Interviewer: A lone arginine stands out in a largely hydrophobic site on our target, a coenzyme F420-dependent NADP oxidoreductase from Alphaproteobacteria.

The target sequence: MAGKIVIDITNPLTADFSGLTIGHTTSAAEEIQKRAPGAKVVKAFNTVFASVLQNGGKASGKPATVFVAGDDAEARKSVVSLAKSAGLAAVETGGLVSARYLEPLAGLNIALGYGLGHGTDIAPTWQGIA

The starting minibinder: NLEAYADFFERELERYFADDKDITIYVIIGDDDDIEDILEEFANDDDDVEEVVVGDNAPYRIRKYRRGGNTYIIIFPDQ

Predicted starting complex, target first:
Amino acid sequence: MAGKIVIDITNPLTADFSGLTIGHTTSAAEEIQKRAPGAKVVKAFNTVFASVLQNGGKASGKPATVFVAGDDAEARKSVVSLAKSAGLAAVETGGLVSARYLEPLAGLNIALGYGLGHGTDIAPTWQGIA
Amino acid sequence: NLEAYADFFERELERYFADDKDITIYVIIGDDDDIEDILEEFANDDDDVEEVVVGDNAPYRIRKYRRGGNTYIIIFPDQ
């Protein structure tokens, strides 16, 4: 994987989806990066339900937002452009360390959709940005 | 519905990167501690493998596509 783009869409959830198995001082994306030290790891799409992707990237009639984190700026921008070409909005969140925020954000999205019964026609967006 | 993610990336990667040359892109939909070794093995294989089940107890499905000199490798848990 050295020199290649690796898109990580995983979420490190407990088996009952009540929390994350790792966090605070690391993330699943950073652990993948450690196992593949030459790869250009990009955290993206982890906050987007499959149903939203199947609906042209829209949740409740509006483009869902893909939050994009990675340490390689060109790889990060390529993934932003990929998301936009697929009909989604995209927001860069900086270096791969910000996956420590994106993975809990996905946890909240899952809790809202499944645990609290809002369904999967939802997505996190950032009012005022995208 | 992990297959829906794989279908999305198969379609969108091929479409968006159609004009690029000699690129390789990996998409990790499910993670395992050995995933990087598995992906390197399949990336180095010259055969086109549309779909392979890997592992005895928690199998992964790997989709490998070659289009216009580009390689796309998508790995997801087989559920």

How do they meet?

Designer: The binder's first helix covers a hydrophobic patch, its first strand pairs with a target strand, and the following loop and second helix reach that arginine, Arg35. All structures and outcomes here are predictions, and experiments might disagree. Swapped residues are always the binder's, and those they touch are the target's.

Interviewer: Take phenylalanine 9 to methionine, leucine 13 to alanine, isoleucine 28 to valine and glutamate 40 to glutamine. The originals touch Phe45, Leu82, Val6 and Met1, respectively. Would you expect a destabilised complex?

Designer: Yes, probably severely. No reliable pose emerges, perhaps because trimming several hydrophobic side chains leaves gaps.

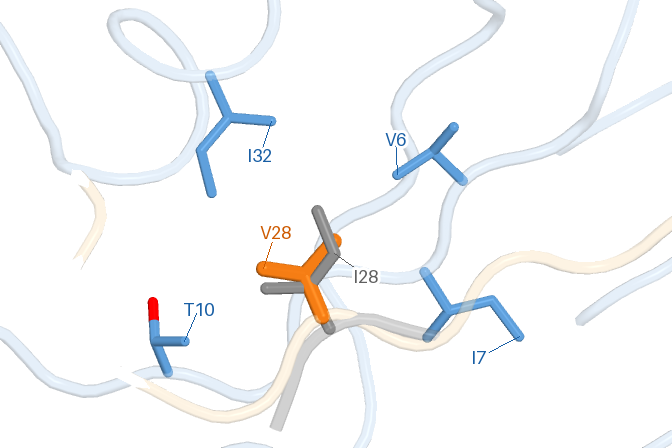
Isoleucine 28 to valine near Val6 and Ile32, with the old side chain gray, the new orange and target residues blue. Dashes in these pictures mark polar contacts in a single prediction; the description keeps to bonds found in a majority of the models.

Interviewer: Next come phenylalanine 8 to isoleucine, phenylalanine 9 to tyrosine, isoleucine 29 to valine and glutamate 36 to aspartate. Both rings meet Phe45, Ile29 meets Ile9, and Glu36 pairs with Arg35. Does binding change?

Designer: Much for the worse, in the prediction. Placement becomes uncertain, so no single swap can be blamed.

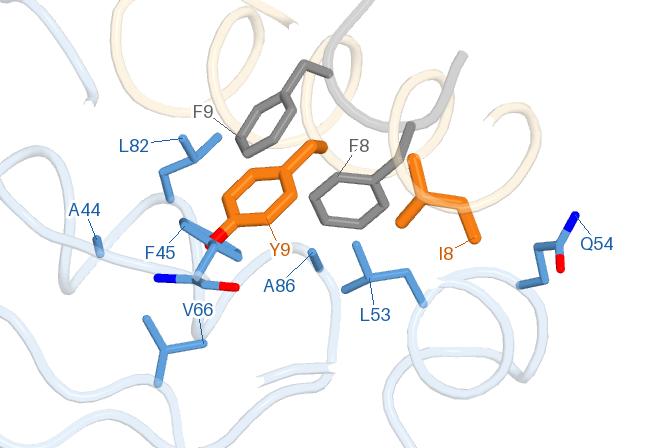
Phenylalanine 9 to tyrosine and phenylalanine 8 to isoleucine near Phe45 and Leu53, overlaid on the earlier pose.

Interviewer: Consider tyrosine 16 to phenylalanine, phenylalanine 17 to methionine and isoleucine 28 to threonine. Tyr16 covers Leu82, Phe17 grazes Ser78, and Ile28 contacts Val6 and Ile32. A stronger binder?

Designer: No, predicted to be far weaker, with no dependable pose. Threonine may be too polar for those hydrophobic neighbours.

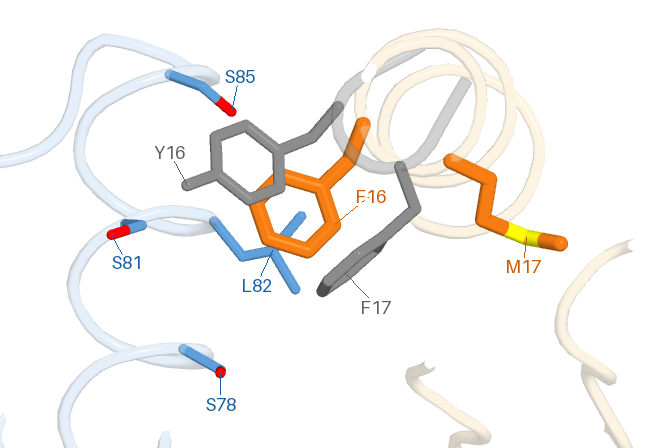
Tyrosine 16 to phenylalanine and phenylalanine 17 to methionine near Ser78 and Leu82.

Interviewer: Another variant combines tyrosine 16 to phenylalanine and isoleucine 28 to leucine, at those same contacts, with asparagine 44 to aspartate, at a loop position without a steady partner. Where does it stand?

Designer: Ahead, by prediction, so all three carry forward. Phe16 still covers Ser81, Leu82 and Ser85, suggesting the hydroxyl is dispensable. Leu28 keeps the packing and the backbone hydrogen bonds to Ile7 and Ile9. These preserved contacts don't explain the gain.

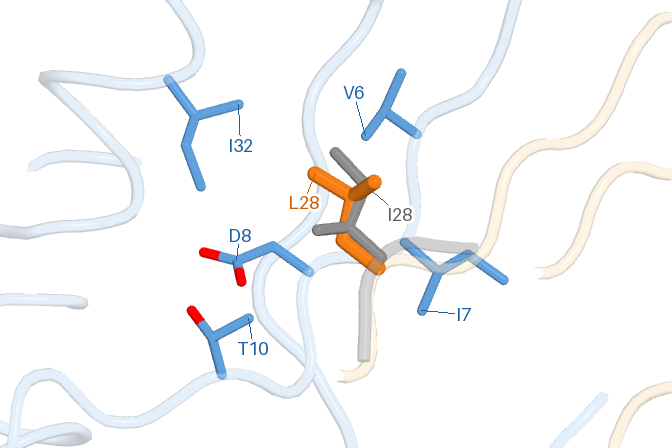
Isoleucine 28 to leucine near Val6, Ile7 and Ile32.

Interviewer: Along the first helix: asparagine 1 to tyrosine, alanine 4 to leucine, glutamate 12 to glutamine and arginine 15 to glycine. Asn1 brushes Ala50, Ala4 meets Gln54, Glu12 meets Ala86, and Arg15 hydrogen-bonds to Ser85. Up, down or flat?

Designer: Predicted binding goes sharply down, and the pose is unresolved. Glycine may loosen the helix while removing the side chain that reaches Ser85.

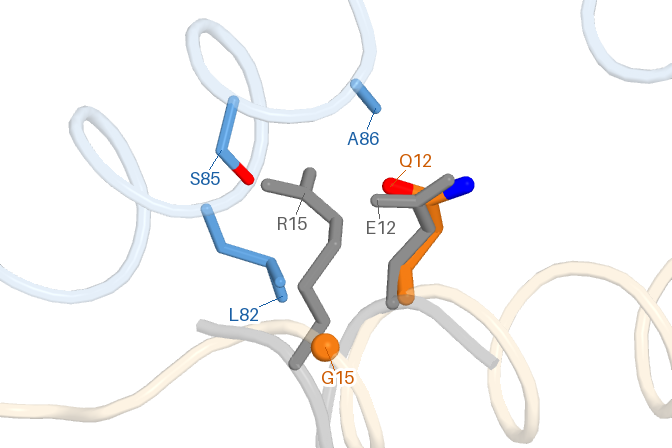
Glutamate 12 to glutamine and arginine 15 to glycine near Ser85 and Ala86.

Interviewer: Now aspartate 22 to asparagine, tyrosine 26 to phenylalanine, aspartate 31 to proline and aspartate 32 to valine. Asp22 has no regular partner, Tyr26 lies against Lys4 and Val6, Asp31 salt-bridges Arg35, and Asp32 grazes it. Does the target get a stronger partner?

Designer: Yes, as modelled, and this becomes the best design so far. Phe26 keeps the strand pairing. Position 31 loses its salt bridge, but the binder's Val32 and Asp33 hydrogen-bond to Arg35 through their backbones. Proline may help by stiffening the loop.

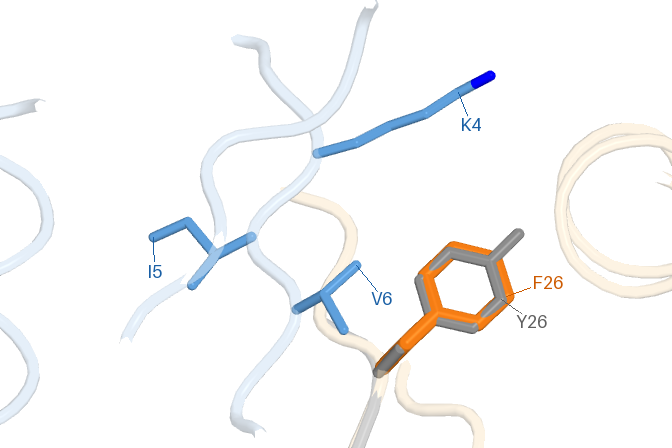
Tyrosine 26 to phenylalanine near Lys4, Ile5 and Val6.

Interviewer: Take alanine 4 to arginine, tyrosine 5 to arginine and aspartate 34 to valine. Ala4 touches Gln54 and Asp34 skims Arg35. Tyr5 nestles among Ile9, Phe49 and Leu53, hydrogen-bonding to the Val48 and Ala50 backbones. Is the complex destabilised?

Designer: Yes, likely by a lot. The binder shifts, and although Arg4 bonds to Gln54, Arg5 retains only Ala50. A charged side chain probably suits that hydrophobic pocket poorly.

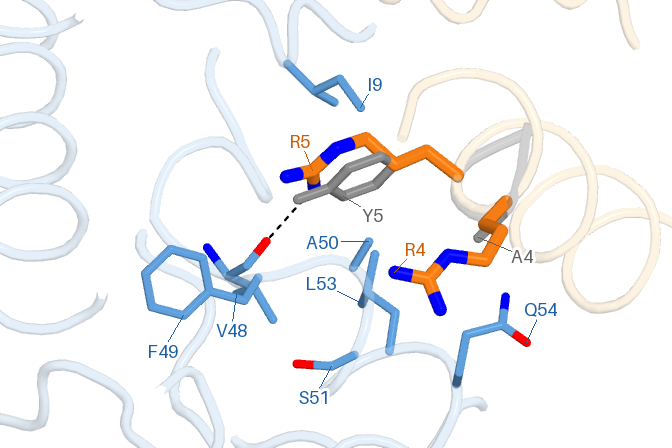
Tyrosine 5 to arginine and alanine 4 to arginine near Phe49, Ala50 and Gln54.

Interviewer: What about asparagine 1 to glutamate, tyrosine 5 to tryptophan, phenylalanine 8 to alanine and arginine 15 to glutamate? Asn1 grazes Ala50, Tyr5 fills that pocket, Phe8 touches Phe45, Leu53 and Ala86, and Arg15 bonds to Ser85. Is binding left intact?

Designer: It is expected to worsen greatly. In a shifted pose, Trp5 lacks tyrosine's hydrogen bonds, while Ala8 and Glu15 disengage. The helix apparently loses several anchors together.

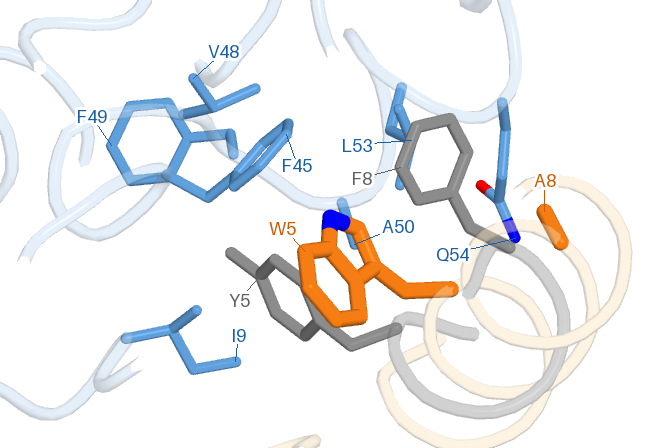
Tyrosine 5 to tryptophan and phenylalanine 8 to alanine near Ile9, Phe45 and Leu53.

Interviewer: Next, leucine 13 to histidine, phenylalanine 16 to methionine and isoleucine 35 to valine. The first two rest on Leu82, the third on Arg35. Stronger than the best design so far?

Designer: No, computed to be much weaker. Met16 holds its place, but His13 leaves Leu82 and Val35 leaves Arg35. Histidine may be too polar there, and valine too short.

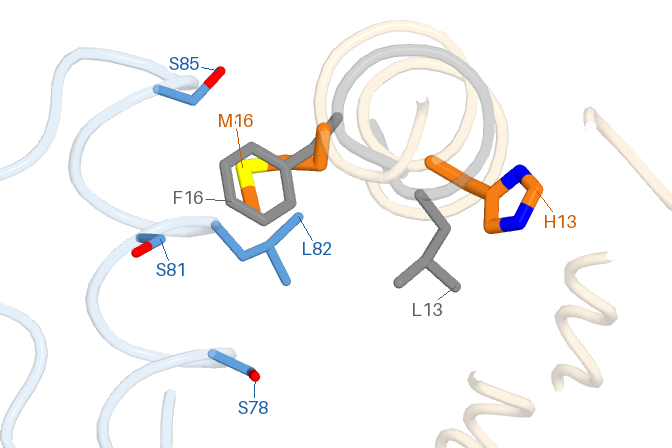
Phenylalanine 16 to methionine and leucine 13 to histidine near Ser81 and Leu82.

Interviewer: Consider arginine 15 to tryptophan, threonine 24 to isoleucine, valine 27 to isoleucine and glutamate 36 to aspartate. Arg15 bonds to Ser85, Thr24 pairs with Gly3 and Ile5, Val27 brushes Ile7, and Glu36 salt-bridges Arg35. Where does this land?

Designer: Far behind in predicted binding. Without a trustworthy pose, the cause stays open.

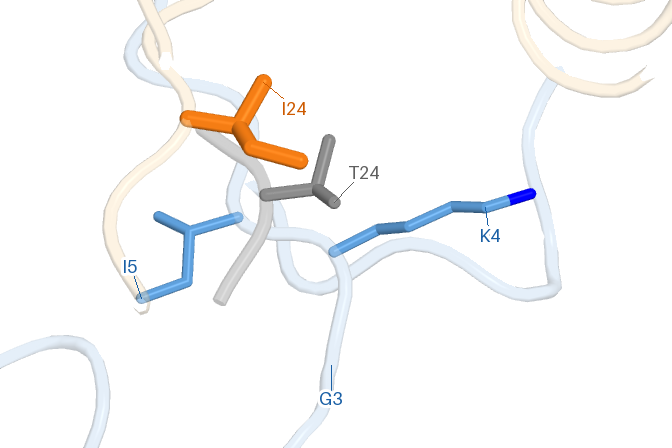
Threonine 24 to isoleucine near Gly3, Lys4 and Ile5, overlaid on the earlier pose.

Interviewer: Now phenylalanine 8 to tryptophan, alanine 43 to glycine, glutamate 50 to aspartate and isoleucine 73 to valine. Phe8 meets Phe45, Leu53 and Ala86, Ala43 grazes Lys4, and the others lack steady contacts. Up, down or flat?

Designer: Up, the prediction says, and all four stay. Trp8 keeps those partners, reaches Leu88 and hydrogen-bonds to the Leu53 backbone, though some neighbouring helix contacts fade. Its larger ring and NH donor plausibly help, but the swap isn't isolated.

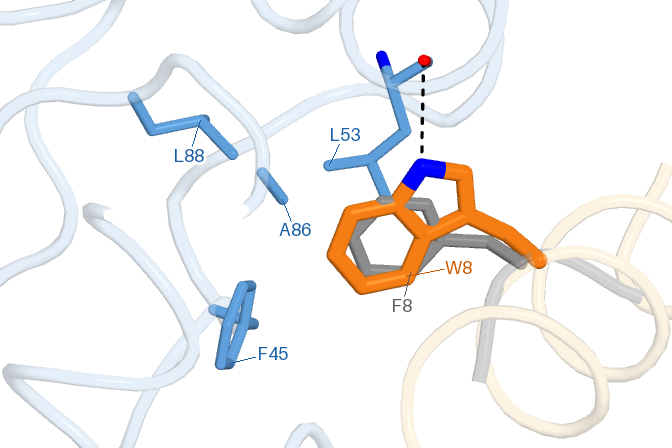
Phenylalanine 8 to tryptophan near Phe45, Leu53, Ala86 and Leu88.

Interviewer: Take arginine 15 to tyrosine, valine 27 to methionine and leucine 39 to isoleucine. The originals contact Ser85, Ile7 and Val6, respectively. A stronger partner?

Designer: No, a far weaker one is predicted. Met27 keeps Ile7, but Tyr15 loses Ser85 and Ile39 trades Val6 for Lys4. Either loss could matter.

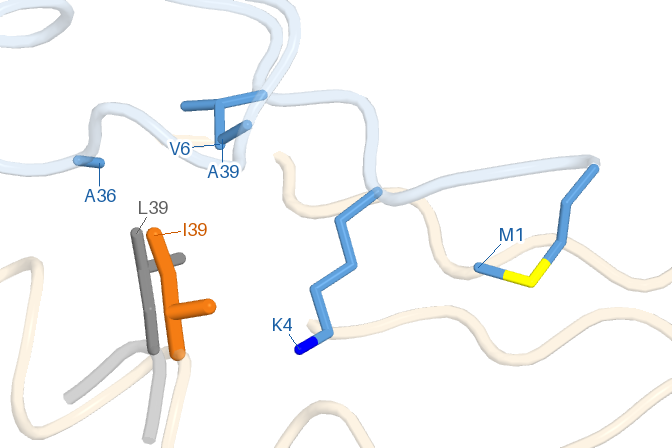
Leucine 39 to isoleucine near Met1, Lys4 and Val6.

Interviewer: Then glutamate 12 to leucine, leucine 13 to alanine, phenylalanine 16 to serine and threonine 24 to aspartate. Glu12 and Leu13 now skim Leu82, Phe16 covers it, and Thr24 meets Lys4 and Ile5. Would that destabilise the complex?

Designer: Likely yes. Leu12 gains packing and Asp24 keeps its contacts, but Ala13 and Ser16 seem too small to cover Leu82.

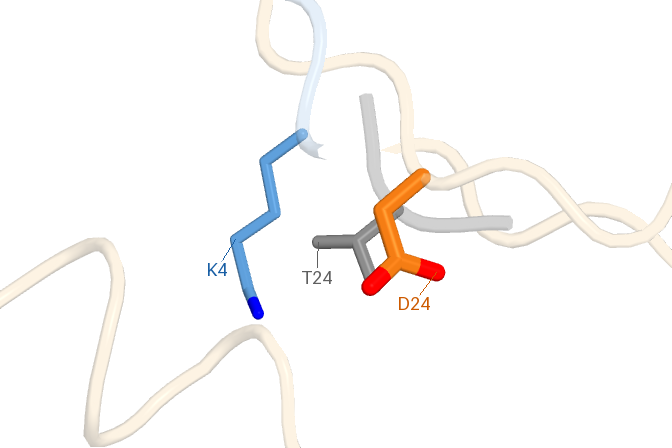
Threonine 24 to aspartate beside Lys4.

Interviewer: And aspartate 33 to glutamate alone, where the loop backbone bonds to Arg35? Intact or changed?

Designer: Changed for the worse, as modelled. That bond survives, while the binder's Tyr5 rearranges its contacts. Nothing local explains the decline.

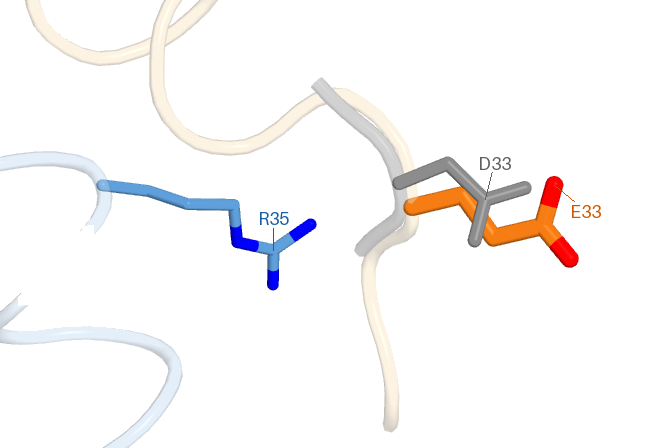
Aspartate 33 to glutamate beside Arg35.

Interviewer: Consider tyrosine 5 to methionine, arginine 15 to alanine and leucine 28 to tyrosine. Tyr5 bonds to Val48 and Ala50, Arg15 to Ser85, and Leu28 to Ile7 and Ile9. Is this variant stronger?

Designer: No, much weaker by prediction. Of those hydrogen bonds, only the one to Ile7 remains. Methionine and alanine lack side-chain donors, and Tyr28 may be too bulky for full strand pairing.

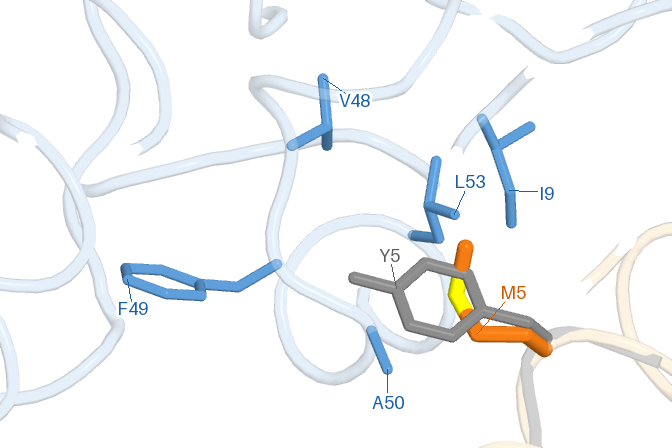
Tyrosine 5 to methionine near Val48, Ala50 and Leu53.

Interviewer: Next, alanine 4 to arginine, threonine 24 to isoleucine, glutamate 36 to alanine and leucine 39 to glutamine. Ala4 brushes Gln54, Thr24 pairs with Ile5, Glu36 salt-bridges Arg35, and Leu39 touches Val6. Where does it stand?

Designer: Predicted far behind, with no clear placement. Removing a complementary charge and a hydrophobic contact may release the second helix.

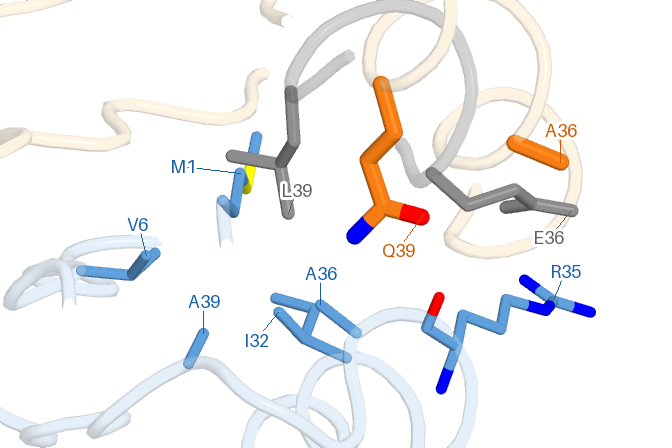
Leucine 39 to glutamine and glutamate 36 to alanine near Val6 and Arg35.

Interviewer: Now phenylalanine 9 to tyrosine, arginine 15 to glutamate, aspartate 34 to glutamate and leucine 39 to isoleucine. Phe9 meets Ile9 and Phe45, Arg15 holds Ser85, Asp34 grazes Arg35, and Leu39 meets Val6. Which way does binding go?

Designer: Steeply down in the prediction, leaving the pose uncertain. Burying a hydroxyl at position 9 could be costly, since both variants carrying it fare badly, though each has other swaps.

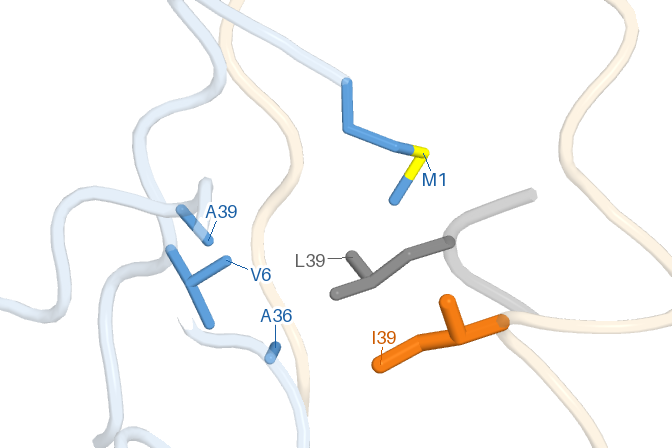
Leucine 39 to isoleucine near Met1 and Val6, overlaid on the earlier pose.

Interviewer: Does isoleucine 23 to leucine, at a strand position with no lasting target contact, make a stronger partner?

Designer: Yes, as computed, and it is kept. Leu23 lightly touches Ile5 and Ser78, while the binder's Glu12 and Leu13 regain Ala86 and Leu82. The different branching may let the helix settle better.

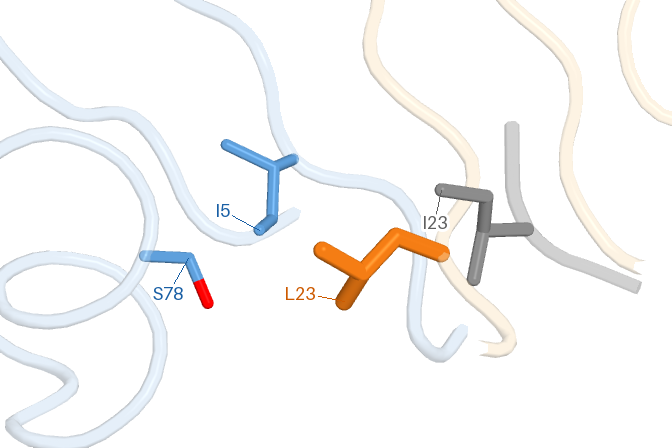
Isoleucine 23 to leucine near Ile5 and Ser78.

Interviewer: Take phenylalanine 16 to isoleucine, leucine 23 to proline, isoleucine 25 to tyrosine and proline 31 to alanine. Phe16 covers Ser81 and Leu82, Leu23 skims Ile5, Ile25 contacts Ile5 and Ile7, and Pro31 grazes Thr10. Is the complex destabilised?

Designer: Yes, probably greatly. Tyr25 adds a hydrogen bond to Ser78, but Ile16 leaves Leu82, and proline may distort the strand.

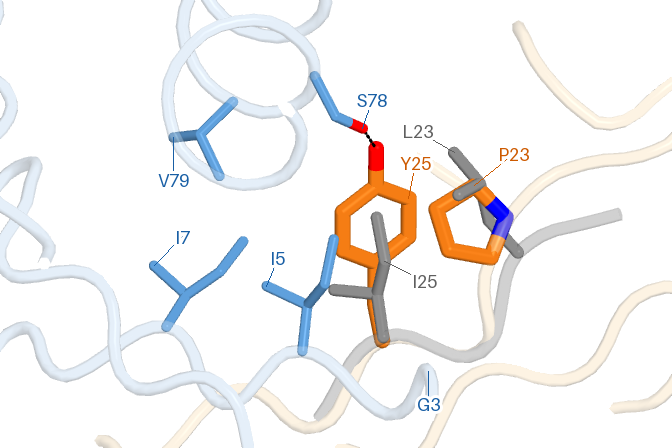
Isoleucine 25 to tyrosine and leucine 23 to proline near Ile5, Ile7 and Ser78.

Interviewer: Which design comes out best overall?

Designer: The one that adds Leu23 to the earlier retained swaps, predicted to bind far better than the start: NLEAYADWFERELERFFADDKNLTIFVLIGPVDDIEDILEEFGDDDDDVDEVVVGDNAPYRIRKYRRGGNTYVIIFPDQ

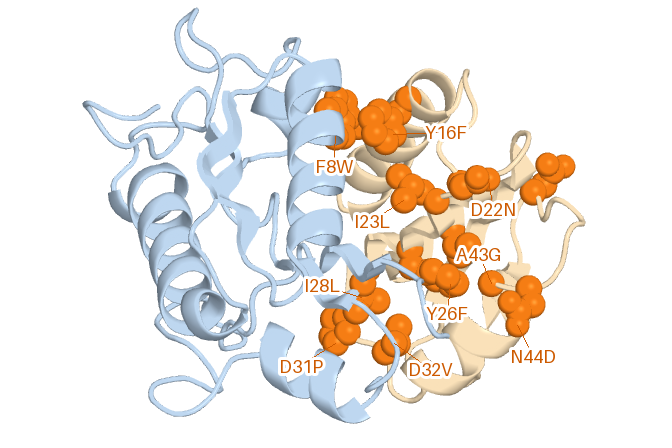
The final complex, with the target pale blue, the binder pale orange and side chains that differ from the start as orange spheres.

Interviewer: So what does this target want?

Designer: The predictions favor an aromatic face on the binder's first helix: Tyr5 and Trp8 to combine packing with hydrogen bonds to the target's backbone, and Phe9 against Ile9 and Phe45. Further along, they favor hydrophobic Leu13 and Phe16 over Leu82, with Arg15 reaching Ser85.

On the binder's strand, positions 24, 26 and 28 supply backbone pairing, with hydrophobic side chains at 25, 26 and 28. Its second helix offers Ile35 to Arg35 and Leu39 to Val6, and its Asp44 ends up salt-bridging Lys4. Single swaps support leucine over isoleucine at 23 and aspartate over glutamate at 33.

The predictions discourage replacing Tyr5 or Arg15, shrinking the hydrophobic anchors or making them polar, and putting proline in the strand, though those warnings all rest on combined swaps.